# Mutations in a minibinder against TsaE

The target was the tRNA threonylcarbamoyladenosine biosynthesis protein TsaE from Eubacteriales.

Target sequence: MTHSEKIRLSPDNRYSVVTRGVVETESLGRRLAALLRDNPSLPRYVALFGGLGAGKTSFVRGFVSELSTARVKSPTFVLVQEYPASPAPVFHFDMYRIEGEDDLYSVGYYDYLIKDGFILVEWSERIPWALPGERIEVAIKNDDVSSPDSRQISISLQKEDGYENTRT

Starting binder: SELSREEMERILEELRREVDRFIEEGGGERRAIRSLKRSVRRIRRRMPRRSQREAARALSEYLKELGYEEYIPYVVLFLL

This is the structural model for those sequences.
């Protein structure tokens, strides 16, 4: 059972799957949490990508449910939620409202990065300059109009330099 | 994944020297940032993940003591 449900990254550090409905997307979140819990050499930072309604919060609910009994709440308005969890807390960010570096400072983002914990960041495409160099990236797409509950989900391990902003 | 206390202290000293050089070279300049990134990531490869987080914490505190808190994101992001 657990072996057939494990996420196994390819030799190029990627995994892709199609989920059908919220329950499968939550199950994938649980499986990623188990992978990171059981493999301390992997980064504990999970950058979530995908548009409005793509399933990012459902994925987070699944992830947190593997480690905690806490109820997941969208942090869109408060920017960060902390869930007591084992083996370490989960820090859940929503960057939808972030406009720049000053906003990241005001929520203490960099202080969270150095804490012992799992970090989940919804709307990571809003902060490309602030993503750590080593991270898990989860991209969720829902572009099959004939299957509205389907999601194409890719999980990848970024082990090289993070996004470099050339505007400065 | 098993750094001795002496190895970790030596690595932290190297990292502090790189931060000092970064500050001397102008800190926020693009060339200085690129040089810091290259140096820190070279040193990062010598540390397991737990030690990388400890180093980020130690360098963040060092920068706070020097009055350069605006540089903390660079050391955190380049180490992690």
């Amino acid at each position: 059972m657990t072996h057939s449900e494990k996420i196994r990254l390819s030799p190029d550090n990627r995994y892709s799957v199609v989920t059908r409905g919220v329950v499968e997307t939550e199950s994938l979140g649980r499986r990623l949490a188990a992978l990171l819990r059981d493999n301390p050499s992997l980064p504990r930072y999970v950058a979530l990508f995908g548009g409005l309604g793509a399933g990012k919060t459902s994925f987070v609910r699944g992830f947190v449910s593997e480690l905690s009994t806490a109820r997941v709440k969208s942090p869109t308005f408060v920017l960060v939620q902390e869930y007591p969890a084992s083996p370490a807390p989960v820090f859940h960010f929503d960057m939808y409202r972030i406009e720049g570096e000053d906003d990241l400072y005001s929520v203490g983002y960099y202080d969270y990065l150095i804490k012992d914990g799992f970090i989940l960041v919804e709307w990571s495409e809003r902060i490309p300059w602030a993503l750590p160099g080593e991270r898990i990236e989860v991209a969720i797409k829902n572009d099959d109009v004939s299957s509205p509950d389907s999601r194409q989900i890719s999980i990848s391990l970024q082990k090289e330099d993070g996004y470099e902003n050339t505007r400065t | 994944s098993e750094l001795s206390r002496e190895e970790m202290e030596r690595i932290l000293e190297e990292l502090r020297r790189e931060v000092d050089r970064f500050i001397e070279e102008g800190g926020g300049e693009r060339r200085a940032i690129r040089s810091l990134k290259r140096s820190v990531r070279r040193i990062r490869r010598r540390m397991p993940r737990r030690s990388q987080r400890e180093a980020a914490r130690a360098l963040s505190e060092y920068l706070k003591e020097l009055g350069y808190e605006e540089y903390i994101p660079y050391v955190v992001l380049f180490l992690l």

All structures and outcomes were computed rather than measured and may not reflect real binding.

## Mutant 1: p.Arg49Asn + p.Val76Met

In the starting design, the first reference, binder Arg49 lay against target Ser41, Leu42 and Pro43, hydrogen-bonded to the Ser41 backbone and formed a salt bridge with Glu134. Binder Val76 touched target Leu113 and Ile114.

With both mutations, predicted binding went down sharply, and no reliable pose emerged. Asparagine may have been too short to span the loop contacts, or methionine too long for the valine site.

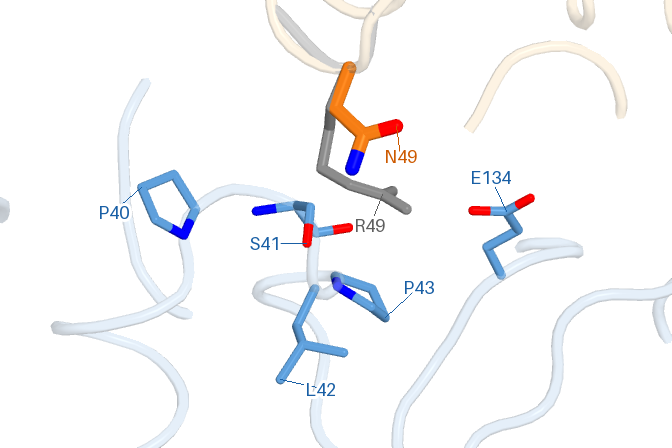
Binder p.Arg49Asn is overlaid on the reference pose near target Ser41 and Glu134, with the old side chain gray, the new one orange and target residues blue. In every panel, a dashed line is a polar contact in that particular model; only those that persist from model to model count as bonds in the text.

## Mutant 2: p.Arg41Gln + p.Arg57Lys + p.Pro73Asp

Binder Arg41 paired with target Asp161, Arg57 hydrogen-bonded to the backbone of target Ile114, and Pro73 rested against target Tyr105 and Tyr110.

When these mutations were applied, computed binding fell steeply. The binder could not be placed with confidence. A carboxylate against aromatic rings was one plausible cost, and the loss of arginine contacts another.

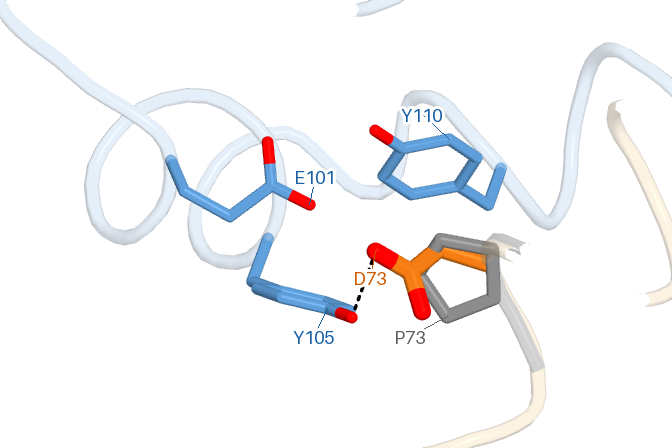
Binder p.Pro73Asp is shown with target Glu101, Tyr105 and Tyr110.

## Mutant 3: p.Arg53Met + p.Glu70Met

Binder Arg53, in helix 3, formed a salt bridge with target Asp116, while Glu70, in helix 4, grazed target Tyr105.

The pair was predicted to be roughly neutral for binding and was not kept. Met53 leaned on target Ile114, and Met70 made no lasting contact. Nonpolar packing may have offset the lost salt bridge.

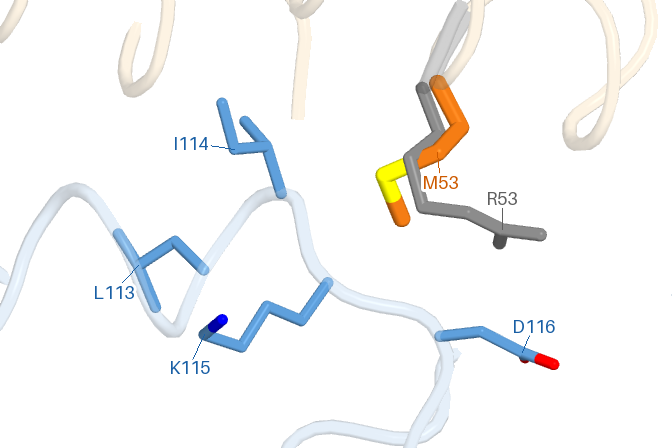
Binder p.Arg53Met is shown with target Leu113 through Asp116.

## Mutant 4: p.Arg41Lys + p.Leu77Tyr

Binder Arg41 paired with target Asp161, and Leu77 nestled among target Tyr110, Ala130 and Pro132.

The computed verdict was strongly detrimental, with no dependable pose. Since lysine preserved the charge, the bulkier, more polar tyrosine seemed the likelier cause, although it was not tested alone.

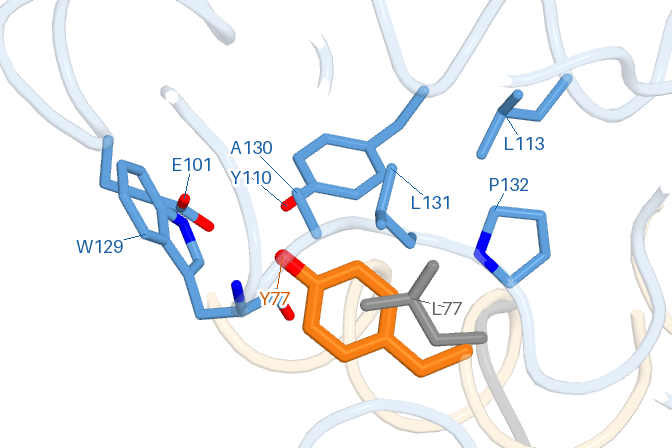
Binder p.Leu77Tyr is overlaid on the reference pose near target Tyr110, Ala130 and Pro132.

## Mutant 5: p.Arg41Tyr + p.Arg44Lys

In binder helix 2, Arg41 formed its salt bridge with target Asp161, whereas Arg44 merely lay against target Glu134.

The binder ended up with better predicted binding and became the reference. Tyr41 hydrogen-bonded to target Glu160 and packed along Glu160 to Gly162, while Lys44 formed a salt bridge with target Glu134. Binder Arg38 and Arg53 gained contacts with target Tyr163 and Lys115, respectively, although Leu80 lost a backbone hydrogen bond to target Glu134. The ring's broad contact, the new ion pair or both could have explained the gain.

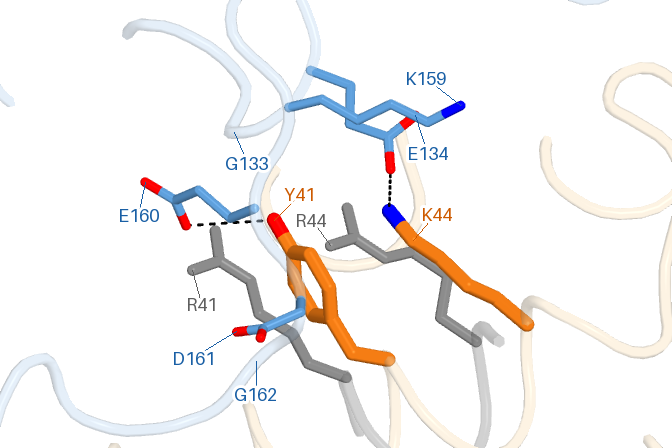
Binder p.Arg41Tyr + p.Arg44Lys is shown with target Glu134 and Glu160 through Gly162.

## Mutant 6: p.Lys64Glu + p.Leu80Ile

Binder Lys64 brushed target Asp111, and the terminal Leu80 touched target Leu113 and Ile114.

With these mutations, predicted binding stayed about level, and the reference was retained. Glu64 had no steady partner, while Ile80 met target Pro132, apparently exchanging one nonpolar contact for another.

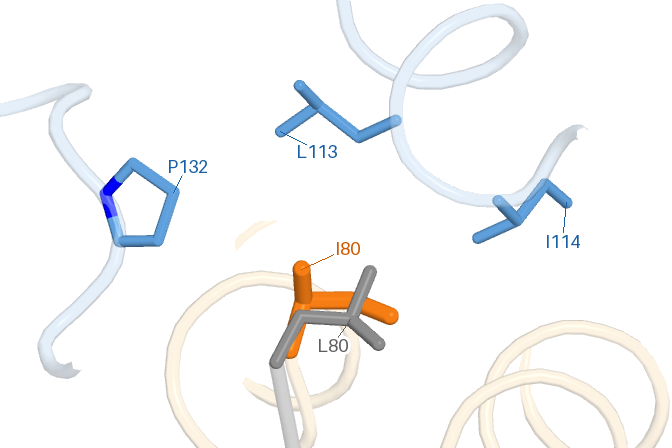
Binder p.Leu80Ile is shown with target Leu113, Ile114 and Pro132.

## Mutant 7: p.Arg38His + p.Leu77Tyr

Binder Arg38 touched target Tyr163. Leu77 supplemented its side-chain packing with a backbone hydrogen bond to target Gly133.

Once both were replaced, expected binding dropped greatly, and no trustworthy pose remained. A second loss involving Tyr77 strengthened the suspicion that the ring fitted poorly.

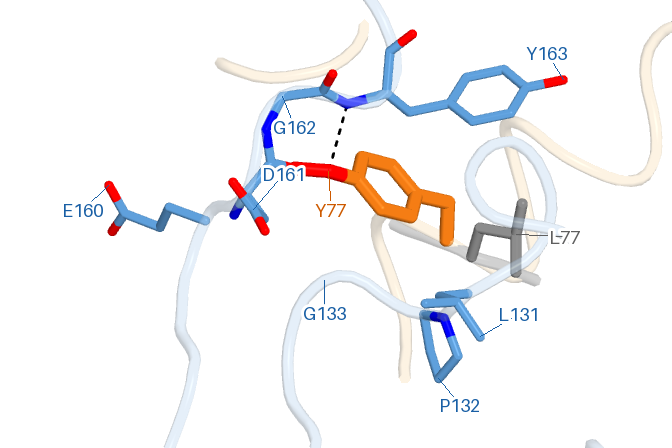
Binder p.Leu77Tyr is shown with target residues including Pro132, Gly133 and Tyr163.

## Mutant 8: p.Arg38Glu + p.Pro48Asp

Binder Arg38 rested on target Tyr163, while Pro48, in a loop, had no steady target contact.

The pair was predicted to benefit binding and was carried into the reference. Neither new residue consistently touched the target, so the contacts did not explain the gain. The added acids might have eased repulsion within an arginine-rich stretch of the binder.

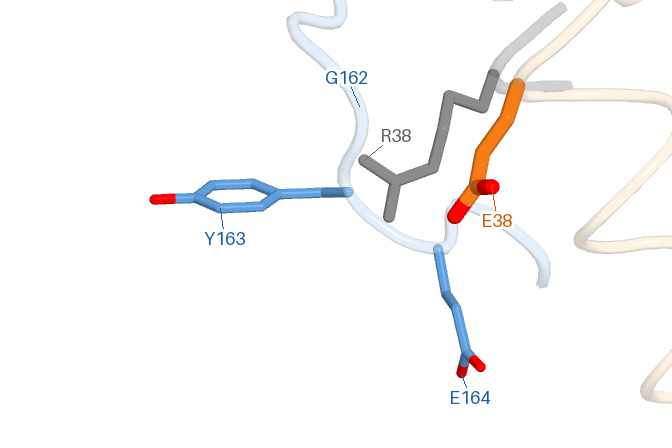
Binder p.Arg38Glu is shown with target Gly162, Tyr163 and Glu164.

## Mutant 9: p.Tyr41Lys + p.Pro73Leu

Binder Tyr41 hydrogen-bonded to target Glu160, and Pro73 sat against target Tyr105 and Tyr110.

The prediction judged this mutant highly detrimental and gave no reliable placement. Leucine was nonpolar but may have lacked the compact fit of proline, and removing the tyrosine could also have contributed.

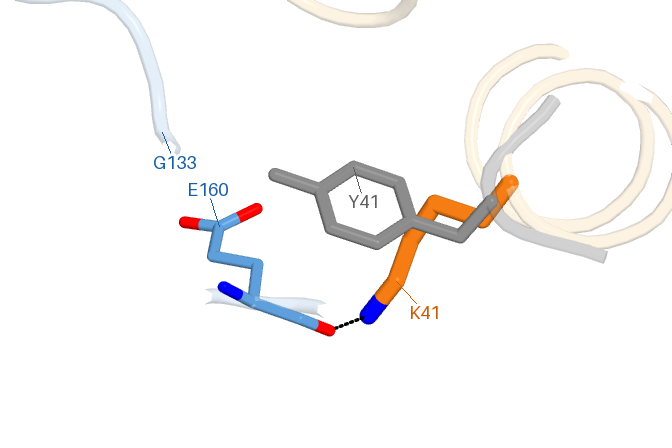
Binder p.Tyr41Lys is shown with target Gly133 and Glu160.

## Mutant 10: p.Arg53Ala + p.Leu80Phe

Binder Arg53 stretched along target Ile114 and Lys115 to pair with Asp116, while Leu80 touched target Leu113.

The modelled binder ended up binding far worse. Ala53 scarcely reached target Ile114, and Phe80 made only a backbone hydrogen bond to target Glu134. Binder Arg49 also lost its hold on target Ser41 and Leu42, suggesting that the disturbance spread beyond the mutated sites.

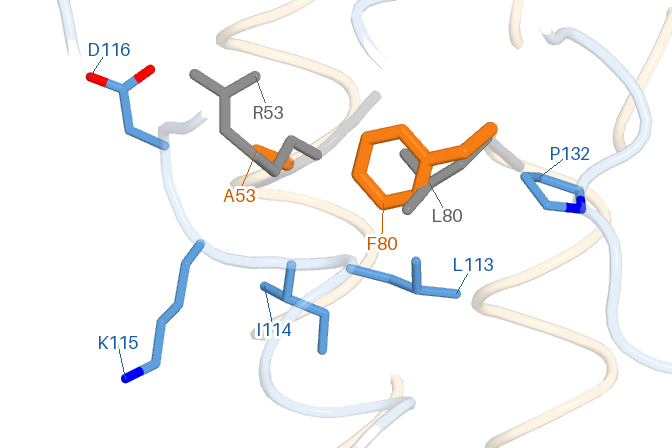
Binder p.Arg53Ala + p.Leu80Phe is shown with target Leu113 through Asp116 and Pro132.

## Mutant 11: p.Lys44His + p.Leu77Arg

Binder Lys44 paired with target Glu134, and Leu77 occupied the patch formed by target Tyr110, Ala130 and Pro132.

With both mutations, predicted binding went far down. His44 touched target Glu134 without a salt bridge. Arg77 hydrogen-bonded to target Tyr110 and the Trp129 backbone but left Pro132. These new bonds perhaps failed to repay the lost ion pair and the cost of placing a charge in a nonpolar site.

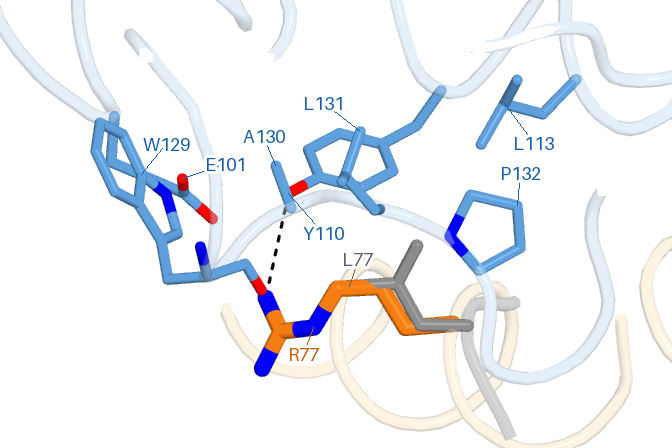
Binder p.Leu77Arg is shown with target Tyr110, Trp129, Ala130 and Pro132.

## Mutant 12: p.Lys37Arg + p.Arg49Ser + p.Pro73Arg

Binder Lys37 paired with target Glu160, Arg49 linked the target's Ser41 loop to Glu134, and Pro73 touched target Tyr105 and Tyr110.

When all three were changed, computed binding declined severely. Arg37 and Arg73 formed salt bridges with target Asp161 and Glu101, respectively, but Ser49 only hydrogen-bonded to the backbone of target Pro40. Binder Lys44 also lost its bridge to target Glu134. The new ion pairs apparently could not replace the original network.

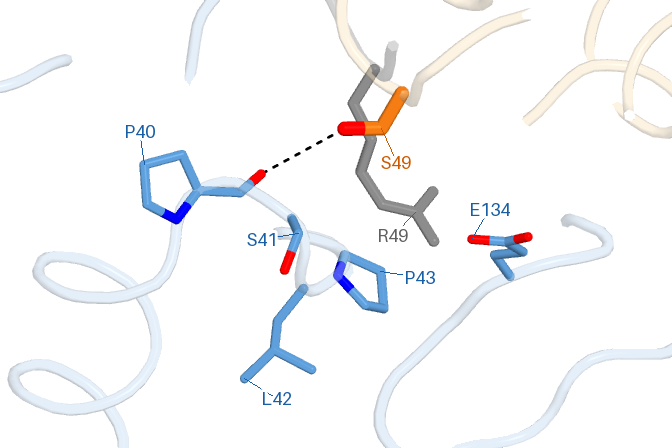
Binder p.Arg49Ser is shown with target Pro40 through Pro43 and Glu134.

## Mutant 13: p.Lys44Ala + p.Arg49Pro

Binder Lys44 and Arg49 both formed salt bridges with target Glu134, and Arg49 also held the target's Ser41 loop.

The mutations were predicted to be very harmful to binding. Ala44 made no stable contact, and Pro49 only skimmed target Pro40. Losing both bridges along with the loop contacts was the probable reason.

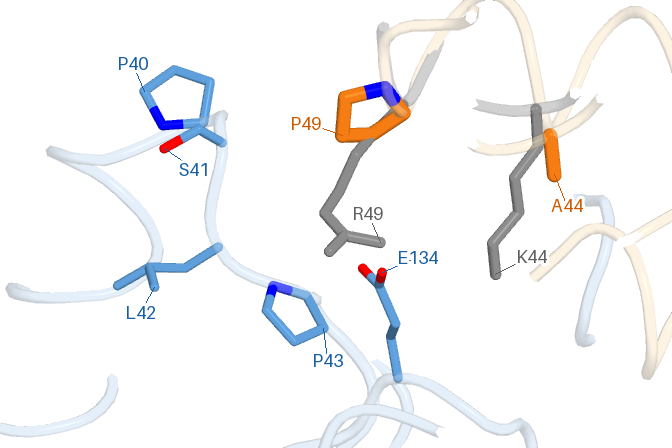
Binder p.Lys44Ala + p.Arg49Pro is shown with target Pro40 through Pro43 and Glu134.

## Mutant 14: p.Leu36Phe + p.Glu69Pro + p.Leu80Ile

Binder Leu36 had no steady target contact, Glu69 grazed target Tyr105, and Leu80 lay against target Leu113.

The computed verdict was beneficial, and this mutant became the reference. Phe36 had no regular target partner, Pro69 brushed target Tyr105, and Ile80 lightly touched target Leu113, Pro132 and Glu134. Binder Tyr41 lost its packing against target Glu160. These contacts did not account for the improvement, which may have arisen within the binder's own fold.

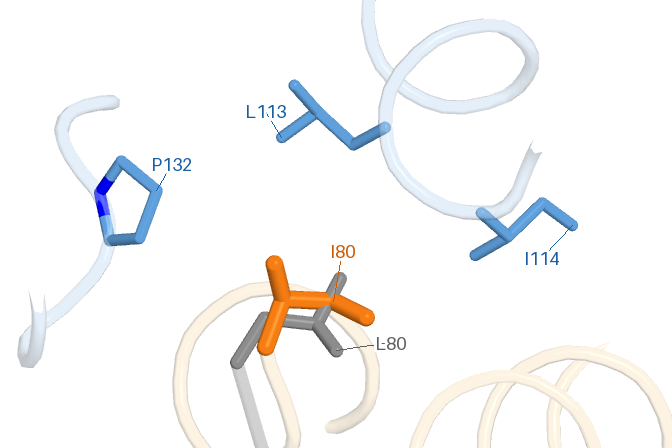
Binder p.Leu80Ile is shown with target Leu113, Ile114 and Pro132.

## Mutant 15: p.Lys37Tyr + p.Tyr41Phe + p.Arg53Asn

Binder Lys37 and Arg53 paired with target Glu160 and Asp116, respectively. Tyr41 by now made only glancing contacts, including target Glu134 and Glu160.

The binder ended up with much weaker predicted binding. Tyr37 and Phe41 hardly touched the target, and Asn53 had no steady partner. Binder Arg49 shifted toward target Pro40 and the like-charged target Arg44. The lost salt bridges and this displacement probably contributed.

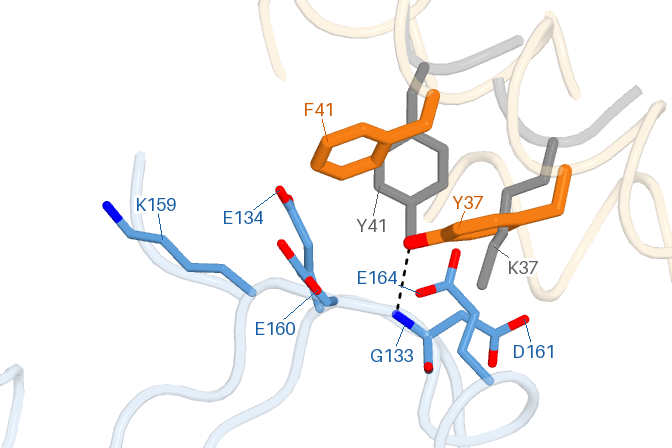
Binder p.Lys37Tyr + p.Tyr41Phe is shown with target Glu134, Glu160 and Asp161.

## Mutant 16: p.Glu70Trp + p.Pro73Tyr

Binder Glu70 just reached target Tyr105, and Pro73 packed against target Tyr110.

With both aromatic residues introduced, predicted binding fell sharply, leaving no credible pose. The large rings may have kept binder helix 4 from seating against the target.

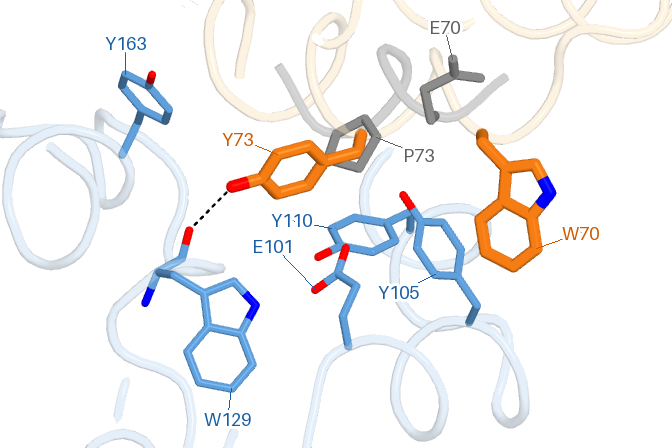
Binder p.Glu70Trp + p.Pro73Tyr is shown with target Tyr105, Tyr110 and Trp129.

## The final design

Mutant 14 was the best design, with far better predicted binding than the start and a confidently modelled interface. It carried p.Leu36Phe + p.Arg38Glu + p.Arg41Tyr + p.Arg44Lys + p.Pro48Asp + p.Glu69Pro + p.Leu80Ile.

Final sequence: SELSREEMERILEELRREVDRFIEEGGGERRAIRSFKESVYRIKRRMDRRSQREAARALSEYLKELGYPEYIPYVVLFLI

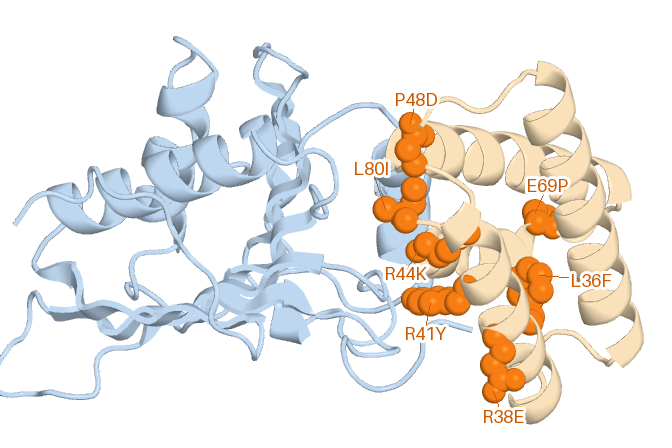
The final complex is shown with the target pale blue, the binder pale orange and side chains that differ from the start as orange spheres.

## What the predictions favored against TsaE

The predictions favored compact nonpolar side chains on binder helix 4, where Pro73, Val76 and Leu77 covered target Tyr110, Leu113, Ile114, Ala130 and Pro132. Every mutant that put a larger or charged residue at these positions fared far worse, although each also carried other mutations.

Around this patch, long basic side chains were preferred. Binder Lys44, Arg45 and Arg49 converged on target Glu134, while Lys37 paired with target Glu160 and Arg53 with target Asp116. Arg49 also held the backbone of target Ser41, and Arg57 that of target Ile114. Methionine appeared tolerable at binder position 53, as did either leucine or isoleucine at position 80.

The predictions argued against shortening binder residues 49 and 53, removing the positive charge at 44, or crowding the nonpolar patch. The modelled gains came from mutations at the rim of the interface or outside it, with the central side chains left intact.